Minibinder design against bone morphogenetic protein 1

The target is bone morphogenetic protein 1 from Scleractinia.

Target sequence: MGRRNGTTAIFLIVTSFLYQSSLASLCNRYGLSFLSKSYSDQWLTSPSYPYNYPPYSNCLWSLQRPSSVYAVRLTFNFFSLESKTSCTDDYVEIRDGDLHSTSKLIGKFCGSRLPPRIVSNYKYIFIKFVSDSDYYPVMRKFSATFRAVLPVRTPASAHRTVHFSTTTTYS

Starting binder sequence: QQKFTNKEIKAILKEGLKQMKARGYSKDERRQLLQQLFFMLMQQSGQPGDNDELDKFLDDLKFNQ

Here is the predicted structure of the unmutated complex.
């Protein structure tokens, strides 16, 4: 029994897609900037979330701390990218710094393991997502939250830490 | 799991463009959303899809006019 098609079905497919896409992050190769807030989690997702990301994605996001007394905390809640040695095809690359041009690599991630939680004392966390020409029928997407947080006090101001969540088995 | 015909894909993309315009998305945003919608339809149909196919559908929709 095939599905029943009609104007109503098409309308609902599109309406549902646009509702879900309003929850996904926009993707721009030139960069989209977000001011981190200390009072709420903000979402960052692969394009098309919760659907699989499209091929040929090239997205750049920068997460700015609200002032020099804050760090930016980035936590991945779901992560599934195509896995290749050295993440040569699909990847999320995370850097931090006061400028993109002088930023330093925190990590390059693919596959299905959650990246570690990142807490950065620099002005920005930079996140780059790239997908190649192949489209896969299996689950391929990610979601994360970010927030401005007060850092743990340290003697050095140029401090970068990676934290694992201890609140749940999969956080 | 349902395979969409080319006629169904065209109709869904046309409706998508209509709703995107009604919501005030820019042309660049509409192109990105149409790309995302197209590849979602390919994923649900178990088809790989490619940019040449997408470009043909966008031409049929007169997107660049």
């Amino acid at each position: 029994m095939g599905r029943r098609n009609g104007t109503t079905a098409i309308f609902l497919i599109v309406t549902s897609f646009l509702y879900q896409s309003s929850l996904a992050s926009l993707c721009n190769r030139y960069g989209l900037s977000f001011l981190s807030k200390s009072y709420s989690d903000q979402w960052l997702t692969s394009p098309s979330y919760p659907y699989n990301y499209p091929p040929y994605s090239n997205c750049l996001w920068s997460l700015q701390r609200p002032s020099s007394v804050y760090a930016v905390r980035l936590t991945f809640n779901f992560f599934s990218l195509e896995s290749k040695t050295s993440c040569t095809d699909d990847y999320v690359e995370i850097r931090d710094g006061d400028l993109h041009s002088t930023s330093k690599l925190i990590g390059k991630f693919c596959g299905s393991r959650l990246p570690p939680r990142i807490v950065s004392n620099y002005k920005y966390i930079f996140i780059k997502f790239v997908s190649d020409s192949d489209y896969y029928p299996v689950m391929r997407k990610f979601s994360a939250t970010f927030r401005a947080v007060l850092p743990v006090r340290t003697p050095a101001s140029a401090h970068r830490t990676v934290h694992f969540s201890t609140t749940t088995t999969y956080s | 799991q349902q395979k969409f015909t080319n006629k169904e894909i065209k109709a869904i993309l046309k409706e998508g463009l209509k709703q995107m315009k009604a919501r005030g998305y820019s042309k660049d945003e509409r192109r990105q959303l149409l790309q995302q919608l197209f590849f979602m339809l390919m994923q649900q149909s178990g088809q790989p899809g490619d940019n040449d196919e997408l470009d043909k559908f966008l031409d049929d929709l007169k997107f660049n006019q």

All structures and outcomes described here are computed predictions, and none has been measured.

The first step makes the binder substitutions G16N and F39Y. Gly16 grazes target Val14, and Phe39 rests against target Pro54, Pro55 and Tyr135. With this pair, the binder is expected to bind much less tightly, so the starting design remains the baseline. No reliable complex emerges; crowding at position 16 is one possible cause.

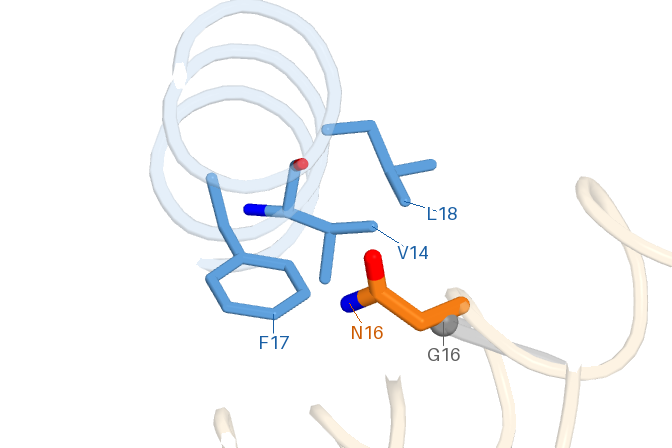
G16N overlaid on the baseline pose near target Val14, Phe17 and Leu18, with the old residue gray, the new one orange and the target's residues blue. Each close-up shows one of several predicted models, with close polar atoms joined by dashes; the description keeps to bonds found in a majority of the models.

Next come E15I, R23M, L33W and Q43T. Glu15 lies against target Ile10, Phe11 and Val14, and Arg23 against target Leu18. Leu33 brushes target Phe17, Leu18 and Ser21, and Gln43 hydrogen-bonds to target Tyr135. The target is predicted to find this variant a far looser partner. Its placement is uncertain, and no single substitution can be blamed.

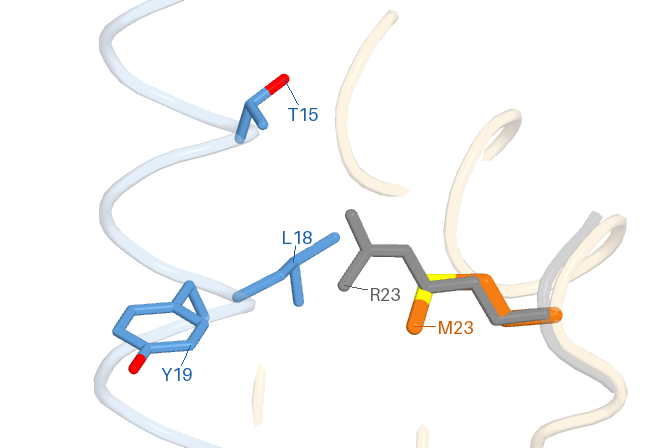
R23M overlaid on the baseline pose near target Thr15, Leu18 and Tyr19.

E8R, E29M, L33Y and Q43E revisit binder Leu33 and Gln43, and also replace Glu8, which hydrogen-bonds to target Asn5, and Glu29, which skims target Leu26. The set is modelled to make the binder bind worse, with no dependable structure to show why.

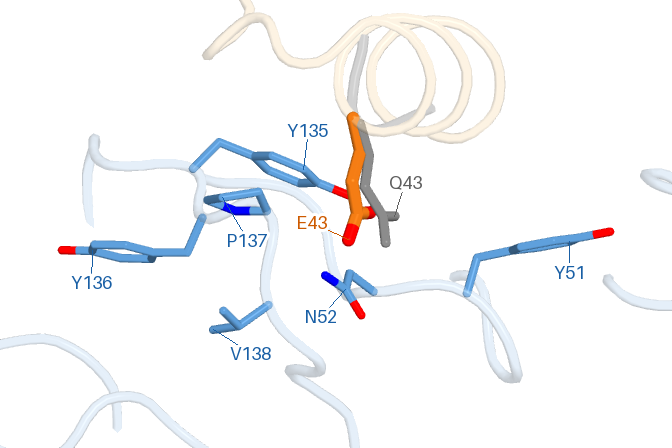
Q43E overlaid on the baseline pose near target Tyr51, Asn52 and Tyr135.

The next step combines Q2E, M20K, R23V and M40V. Binder Gln2 has no lasting contact, Met20 and Arg23 both touch target Leu18, and Met40 meets target Phe17 and Tyr51. These substitutions make predicted binding much weaker. No clear pose results, but adding a charge and shortening two side chains plausibly leaves this hydrophobic surface poorly covered.

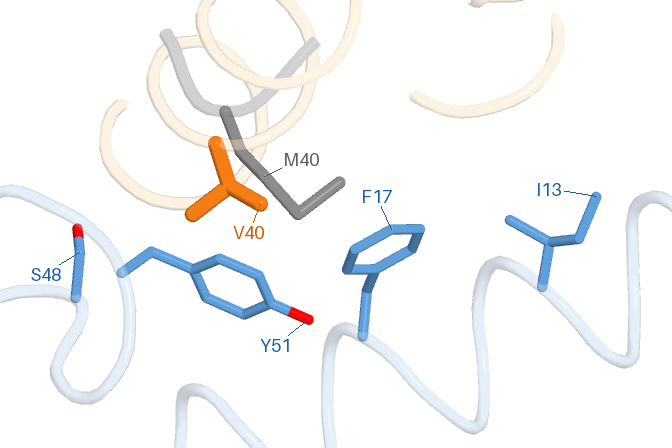
M40V beside target Ile13, Phe17, Ser48 and Tyr51.

Q1L, P48E, N51M and D55N alter the binder's loops and third helix. Pro48 grazes target Tyr135 and Asn51 touches target Tyr56, while binder Gln1 and Asp55 have no regular partner. Against the target, they make for a better binder in the prediction, and all four enter the baseline. Met51 stays on target Tyr56, where a nonpolar chain may suit the ring better than an amide; the other three make no steady contact. Elsewhere, binder Leu33 settles onto target Phe17 and binder Phe4 leaves target Ile13.

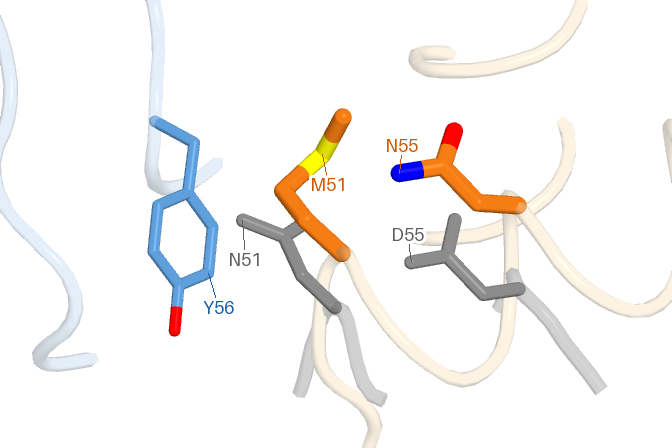
N51M and D55N with target Tyr56.

I12T, L37Y and F39E replace three hydrophobic binder residues. Ile12 sits on target Ile10 and Ile13, Leu37 on target Phe17, and Phe39 on target Pro54, Pro55 and Tyr56. With these, the binder is expected to bind far less tightly. It has no reliable placement, perhaps because each substitution brings a polar group to a nonpolar contact.

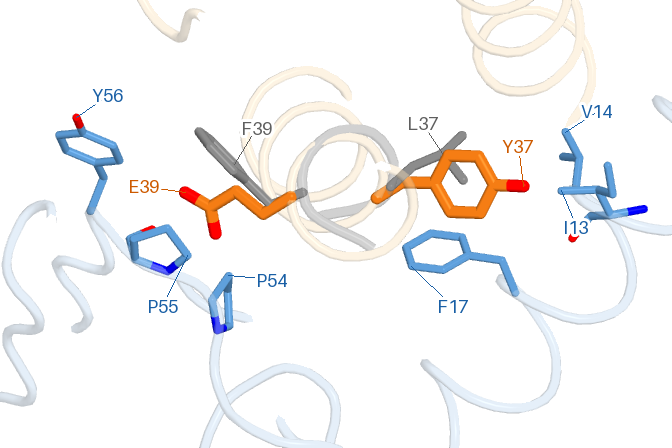
L37Y and F39E overlaid on the baseline pose near target Phe17, Pro54, Pro55 and Tyr56.

F39R, Q43E and D50S follow. Binder Phe39 occupies that same proline and tyrosine patch, Gln43 touches target Tyr135, and Asp50 brushes target Tyr56. The target is predicted to find this variant a tighter partner, and it becomes the baseline.

The binder shifts position. Its Arg39 lies against target Tyr30 and Phe126 and forms a salt bridge with target Asp98, while its Glu43 pairs with target Arg29 and hydrogen-bonds to target Tyr30. Binder Tyr25 and Glu29 reach target Leu23, binder Gln32 bonds to the backbone of target Ser33, and binder Met51 leaves target Tyr56. Complementary charges probably favor the new pose, although Q43E also belonged to an earlier losing set and cannot be credited alone.

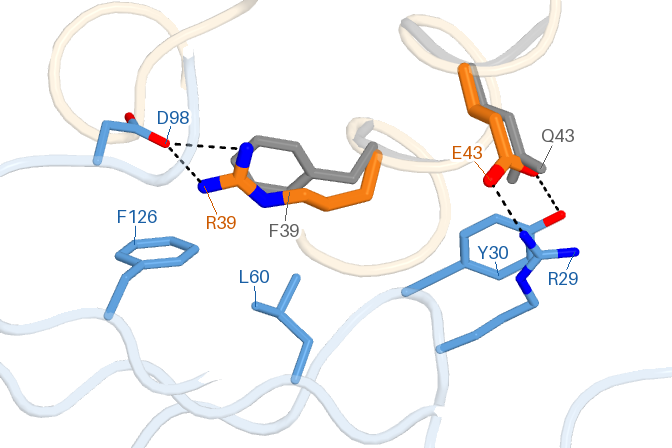
F39R and Q43E near target Arg29, Tyr30, Asp98 and Phe126, with the previous binder overlaid on the new pose.

Q32R and L33I change neighbors in the binder's second helix. Gln32 touches target Leu32 and bonds to the target's Ser33 backbone, and Leu33 contacts target Phe17, Leu18 and Leu23. The pair is modelled to make the binder bind much worse. Arg32 lies on target Phe34 instead, and Ile33 keeps only target Phe17. Despite some new packing elsewhere, binder Tyr25 and Glu29 lose target Leu23, and binder Gln36 loses its bond to target Asn28. A longer chain at 32 and branching near the backbone at 33 may disturb the fit.

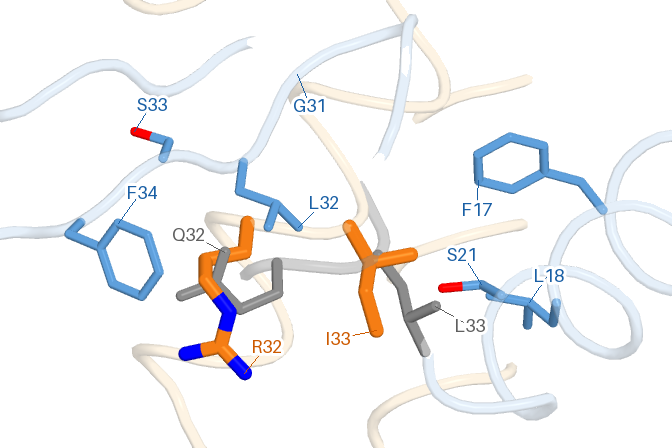
L33I and Q32R near target Phe17, Leu18, Ser33 and Phe34.

The next step makes T5S and Q35F. Binder Thr5 has no steady contact, and Gln35 hydrogen-bonds to target Ser33. The pair leaves predicted binding about the same and is not kept. Phe35 nestles among target Leu32, Leu60, Trp61, Ser62, Leu99 and Phe126, but the pose moves, costing binder Tyr25 and Glu29 their contact with target Leu23, and binder Gln32 its bond to target Ser33. Gains and losses appear to cancel.

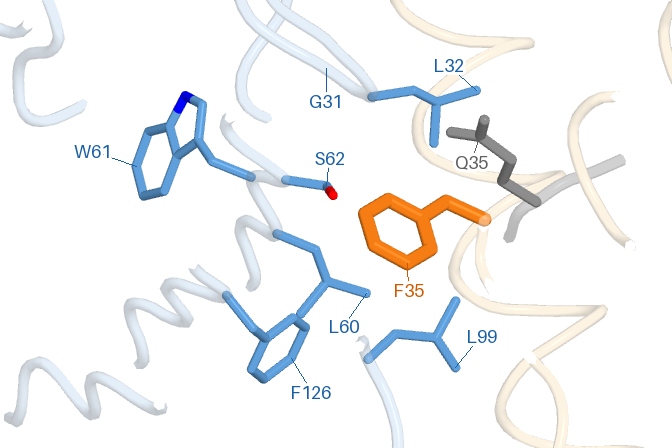
Q35F among target Leu32, Leu60, Trp61, Leu99 and Phe126.

R39F, E48P and N55D restore starting residues, alongside M40Q. Arg39 pairs with target Asp98, Met40 touches target Phe17 and Tyr30, Glu48 bonds to target Ser101, and Asn55 bonds to target Tyr124. The set makes for a much worse binder in the prediction. The pose shifts, the restored residues find no steady partners, and Gln40 retains only target Phe17. This suggests that the polar contacts jointly hold the baseline in place.

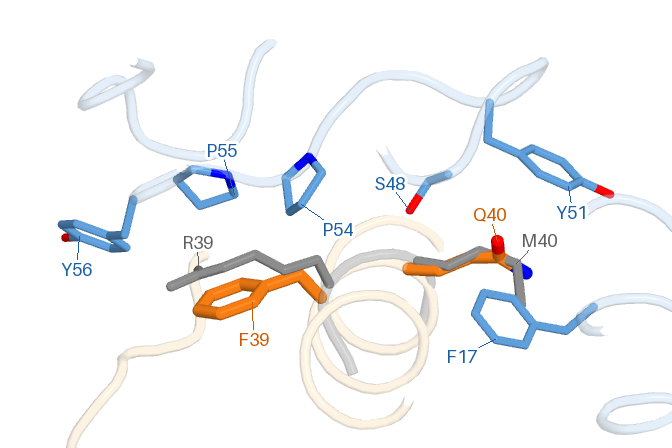
R39F and M40Q near target Phe17, Tyr51, Pro54 and Tyr56, with the baseline binder overlaid on the new pose.

E15R and M51Y act on separate binder helices. Glu15 lies along target Ile10, Phe11 and Val14, while Met51 touches target Tyr124 and Phe126 and bonds through its backbone to target Asp98. With both, the binder is expected to bind much less tightly. Without a trustworthy pose, the charge reversal and the bulkier ring are both possible causes.

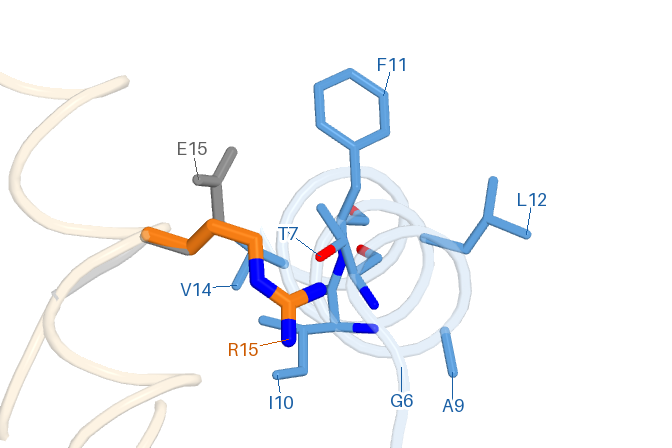
E15R overlaid on the baseline pose near target Ile10, Phe11 and Val14.

M20Q, Y25F and Q32E come next. Met20 covers target Leu18, Tyr25 touches target Leu23, and Gln32 bonds to the target's Ser33 backbone. The target is predicted to find this a far looser partner, and the complex is poorly defined. Glutamine may be too polar at 20, and glutamate at 32 lacks an amide donor that the backbone bond may need.

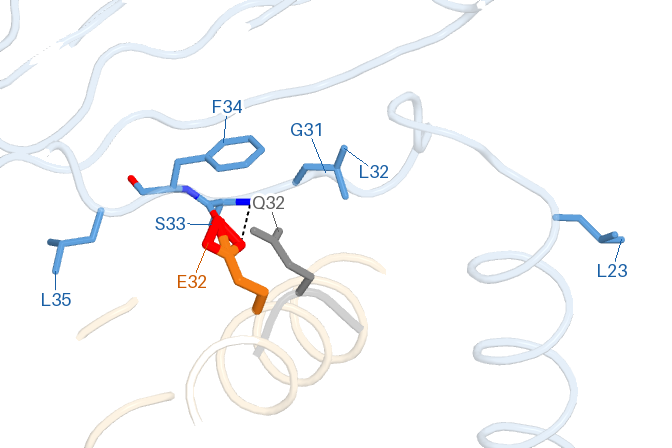
Q32E near target Leu32, Ser33 and Phe34.

Another step combines Q32T, Q36Y, G49T and M51S. Binder Gln32 and Met51 make the contacts just described, Gln36 bonds to target Asn28 and Gly31, and Gly49 skims target Asp98 and His100. The set is modelled to make the binder bind much worse. No firm placement results; lost amide hydrogen bonds and reduced packing at 51 are plausible reasons.

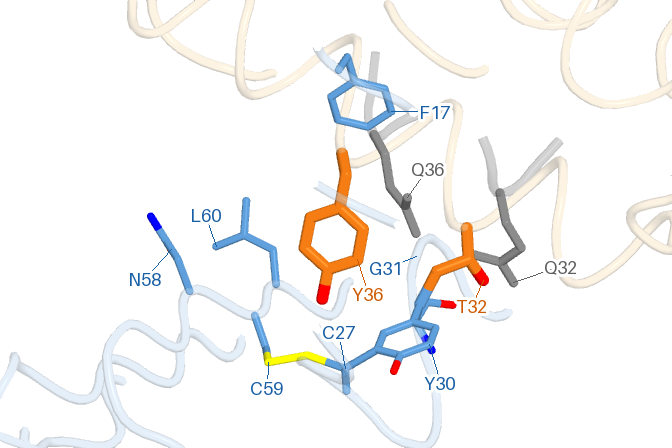
Q36Y and Q32T near target Phe17, Tyr30, Gly31 and Leu60.

E15F, G16M, R39W and S50K enlarge four binder residues. Glu15 and Gly16 face target Val14, Arg39 pairs with target Asp98, and Ser50 brushes target Asp98 and His100. They make predicted binding much weaker. The pose is uncertain, though tryptophan cannot keep the salt bridge and the added bulk may crowd the interface.

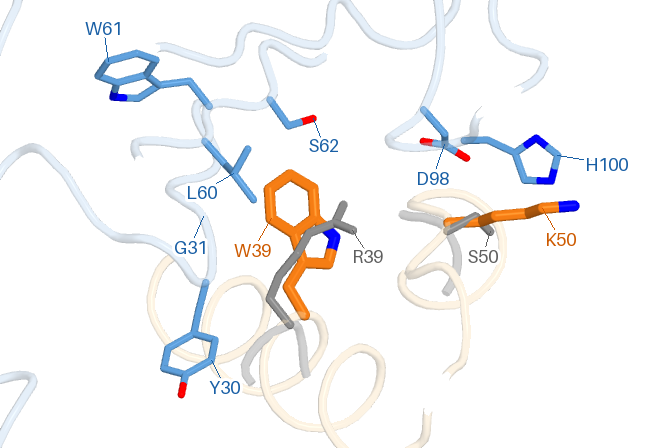
R39W and S50K near target Tyr30, Asp98 and His100.

L33F and L37G replace two binder leucines that share target Phe17. They make for a far worse binder in the prediction, with no settled pose. Glycine removes a packing side chain and may destabilize the helix, while phenylalanine may fit poorly at 33.

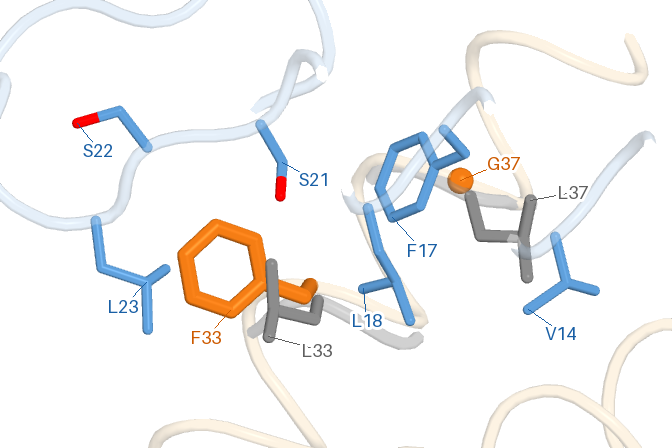
L33F and L37G overlaid on the baseline pose near target Phe17, Leu18 and Leu23.

E15R, G16N, L33W and E48M are tried together. Binder Glu15, Gly16 and Leu33 face the target helix that runs through Val14 and Leu18, and Glu48 meets target His100 and Ser101. With these, the binder is expected to bind much less tightly. No reliable contacts explain this, though the first three substitutions have each appeared in other losing sets.

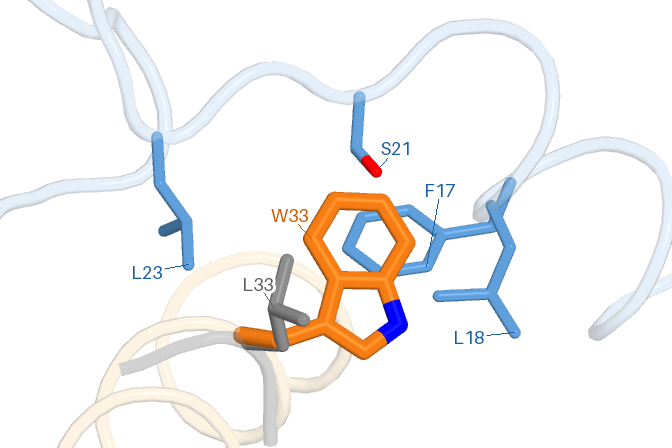
L33W overlaid on the baseline pose near target Phe17, Leu18, Ser21 and Leu23.

Q2A, E15R and E43M follow. Gln2 grazes target Gly2, Glu15 lies on target Ile10, Phe11 and Val14, and Glu43 pairs with target Arg29. The target is predicted to find the variant a much looser partner. Its placement is unclear, but methionine cannot form the salt bridge, and Arg15 is again a suspect.

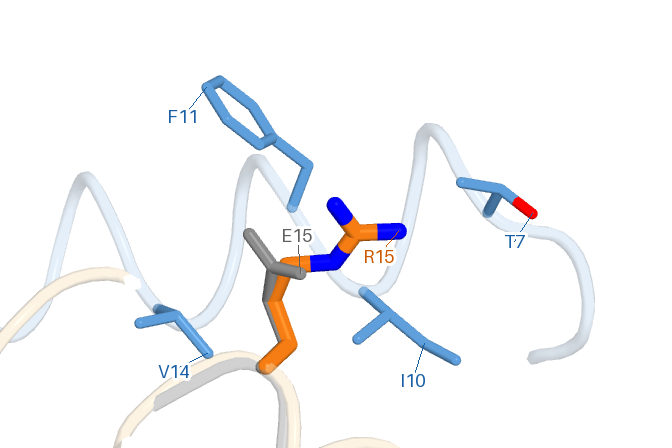
E15R overlaid on the baseline pose near target Thr7, Ile10, Phe11 and Val14.

Q35F is then paired with L54F. Gln35 hydrogen-bonds to target Ser33, and binder Leu54 has no regular target contact. The pair is modelled to make the binder bind better, and both are kept. Phe35 rests on target Gly31, Leu32, Ser33 and Leu99, while Phe54 stays without a partner. Binder Arg31 gains bonds to target Ser33, and binder Arg39 trades its salt bridge for a bond to the backbone of target Tyr30. Unlike with T5S and Q35F, the contacts with target Leu23 survive, which may let the ring's packing count as a net gain. The contacts do not explain what Phe54 contributes.

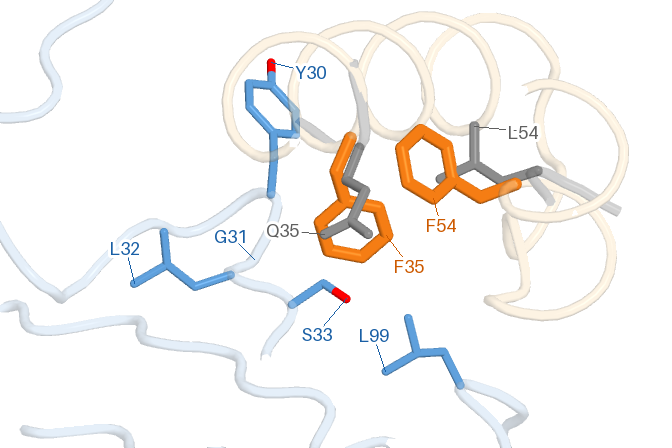
Q35F and L54F with target Gly31, Leu32, Ser33 and Leu99.

This design is the best overall and is predicted to bind far better than the start. It carries Q1L, Q35F, F39R, Q43E, P48E, D50S, N51M, L54F and D55N.

Final binder sequence: LQKFTNKEIKAILKEGLKQMKARGYSKDERRQLLFQLFRMLMEQSGQEGSMDEFNKFLDDLKFNQ

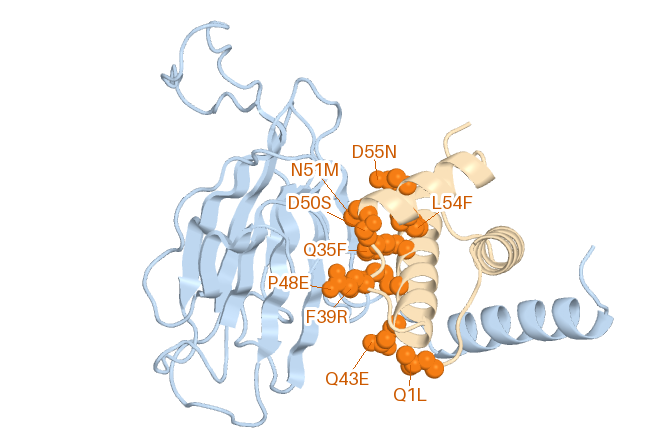
The final complex, with the target pale blue, the binder pale orange and side chains that differ from the start as orange spheres.

The predictions favor a binder that covers the target's hydrophobic stretch from Ile10 to Leu23. Binder Ile12, Met20, Leu33, Leu37 and Met40 supply medium-sized nonpolar side chains there, helped by Glu15 and Tyr25. Along target Asn28 to Ser33, the favored binder has hydrogen-bonding glutamines at 32 and 36, arginines at 31 and 39, and a glutamate at 43 facing target Arg29. A phenylalanine at 35 appears useful when the surrounding pose holds. Near target Asp98 to Ser101 and Tyr124, the predictions favor methionine at binder position 51 for packing and polar side chains at 48, 52 and 55.

They disfavor sets that put arginine at 15, enlarge Gly16, add polarity at 20, replace Gln32, Leu33, Leu37 or Met40, or remove the charges at 39 and 43. Because every step changes several residues, these preferences are inferred from combinations.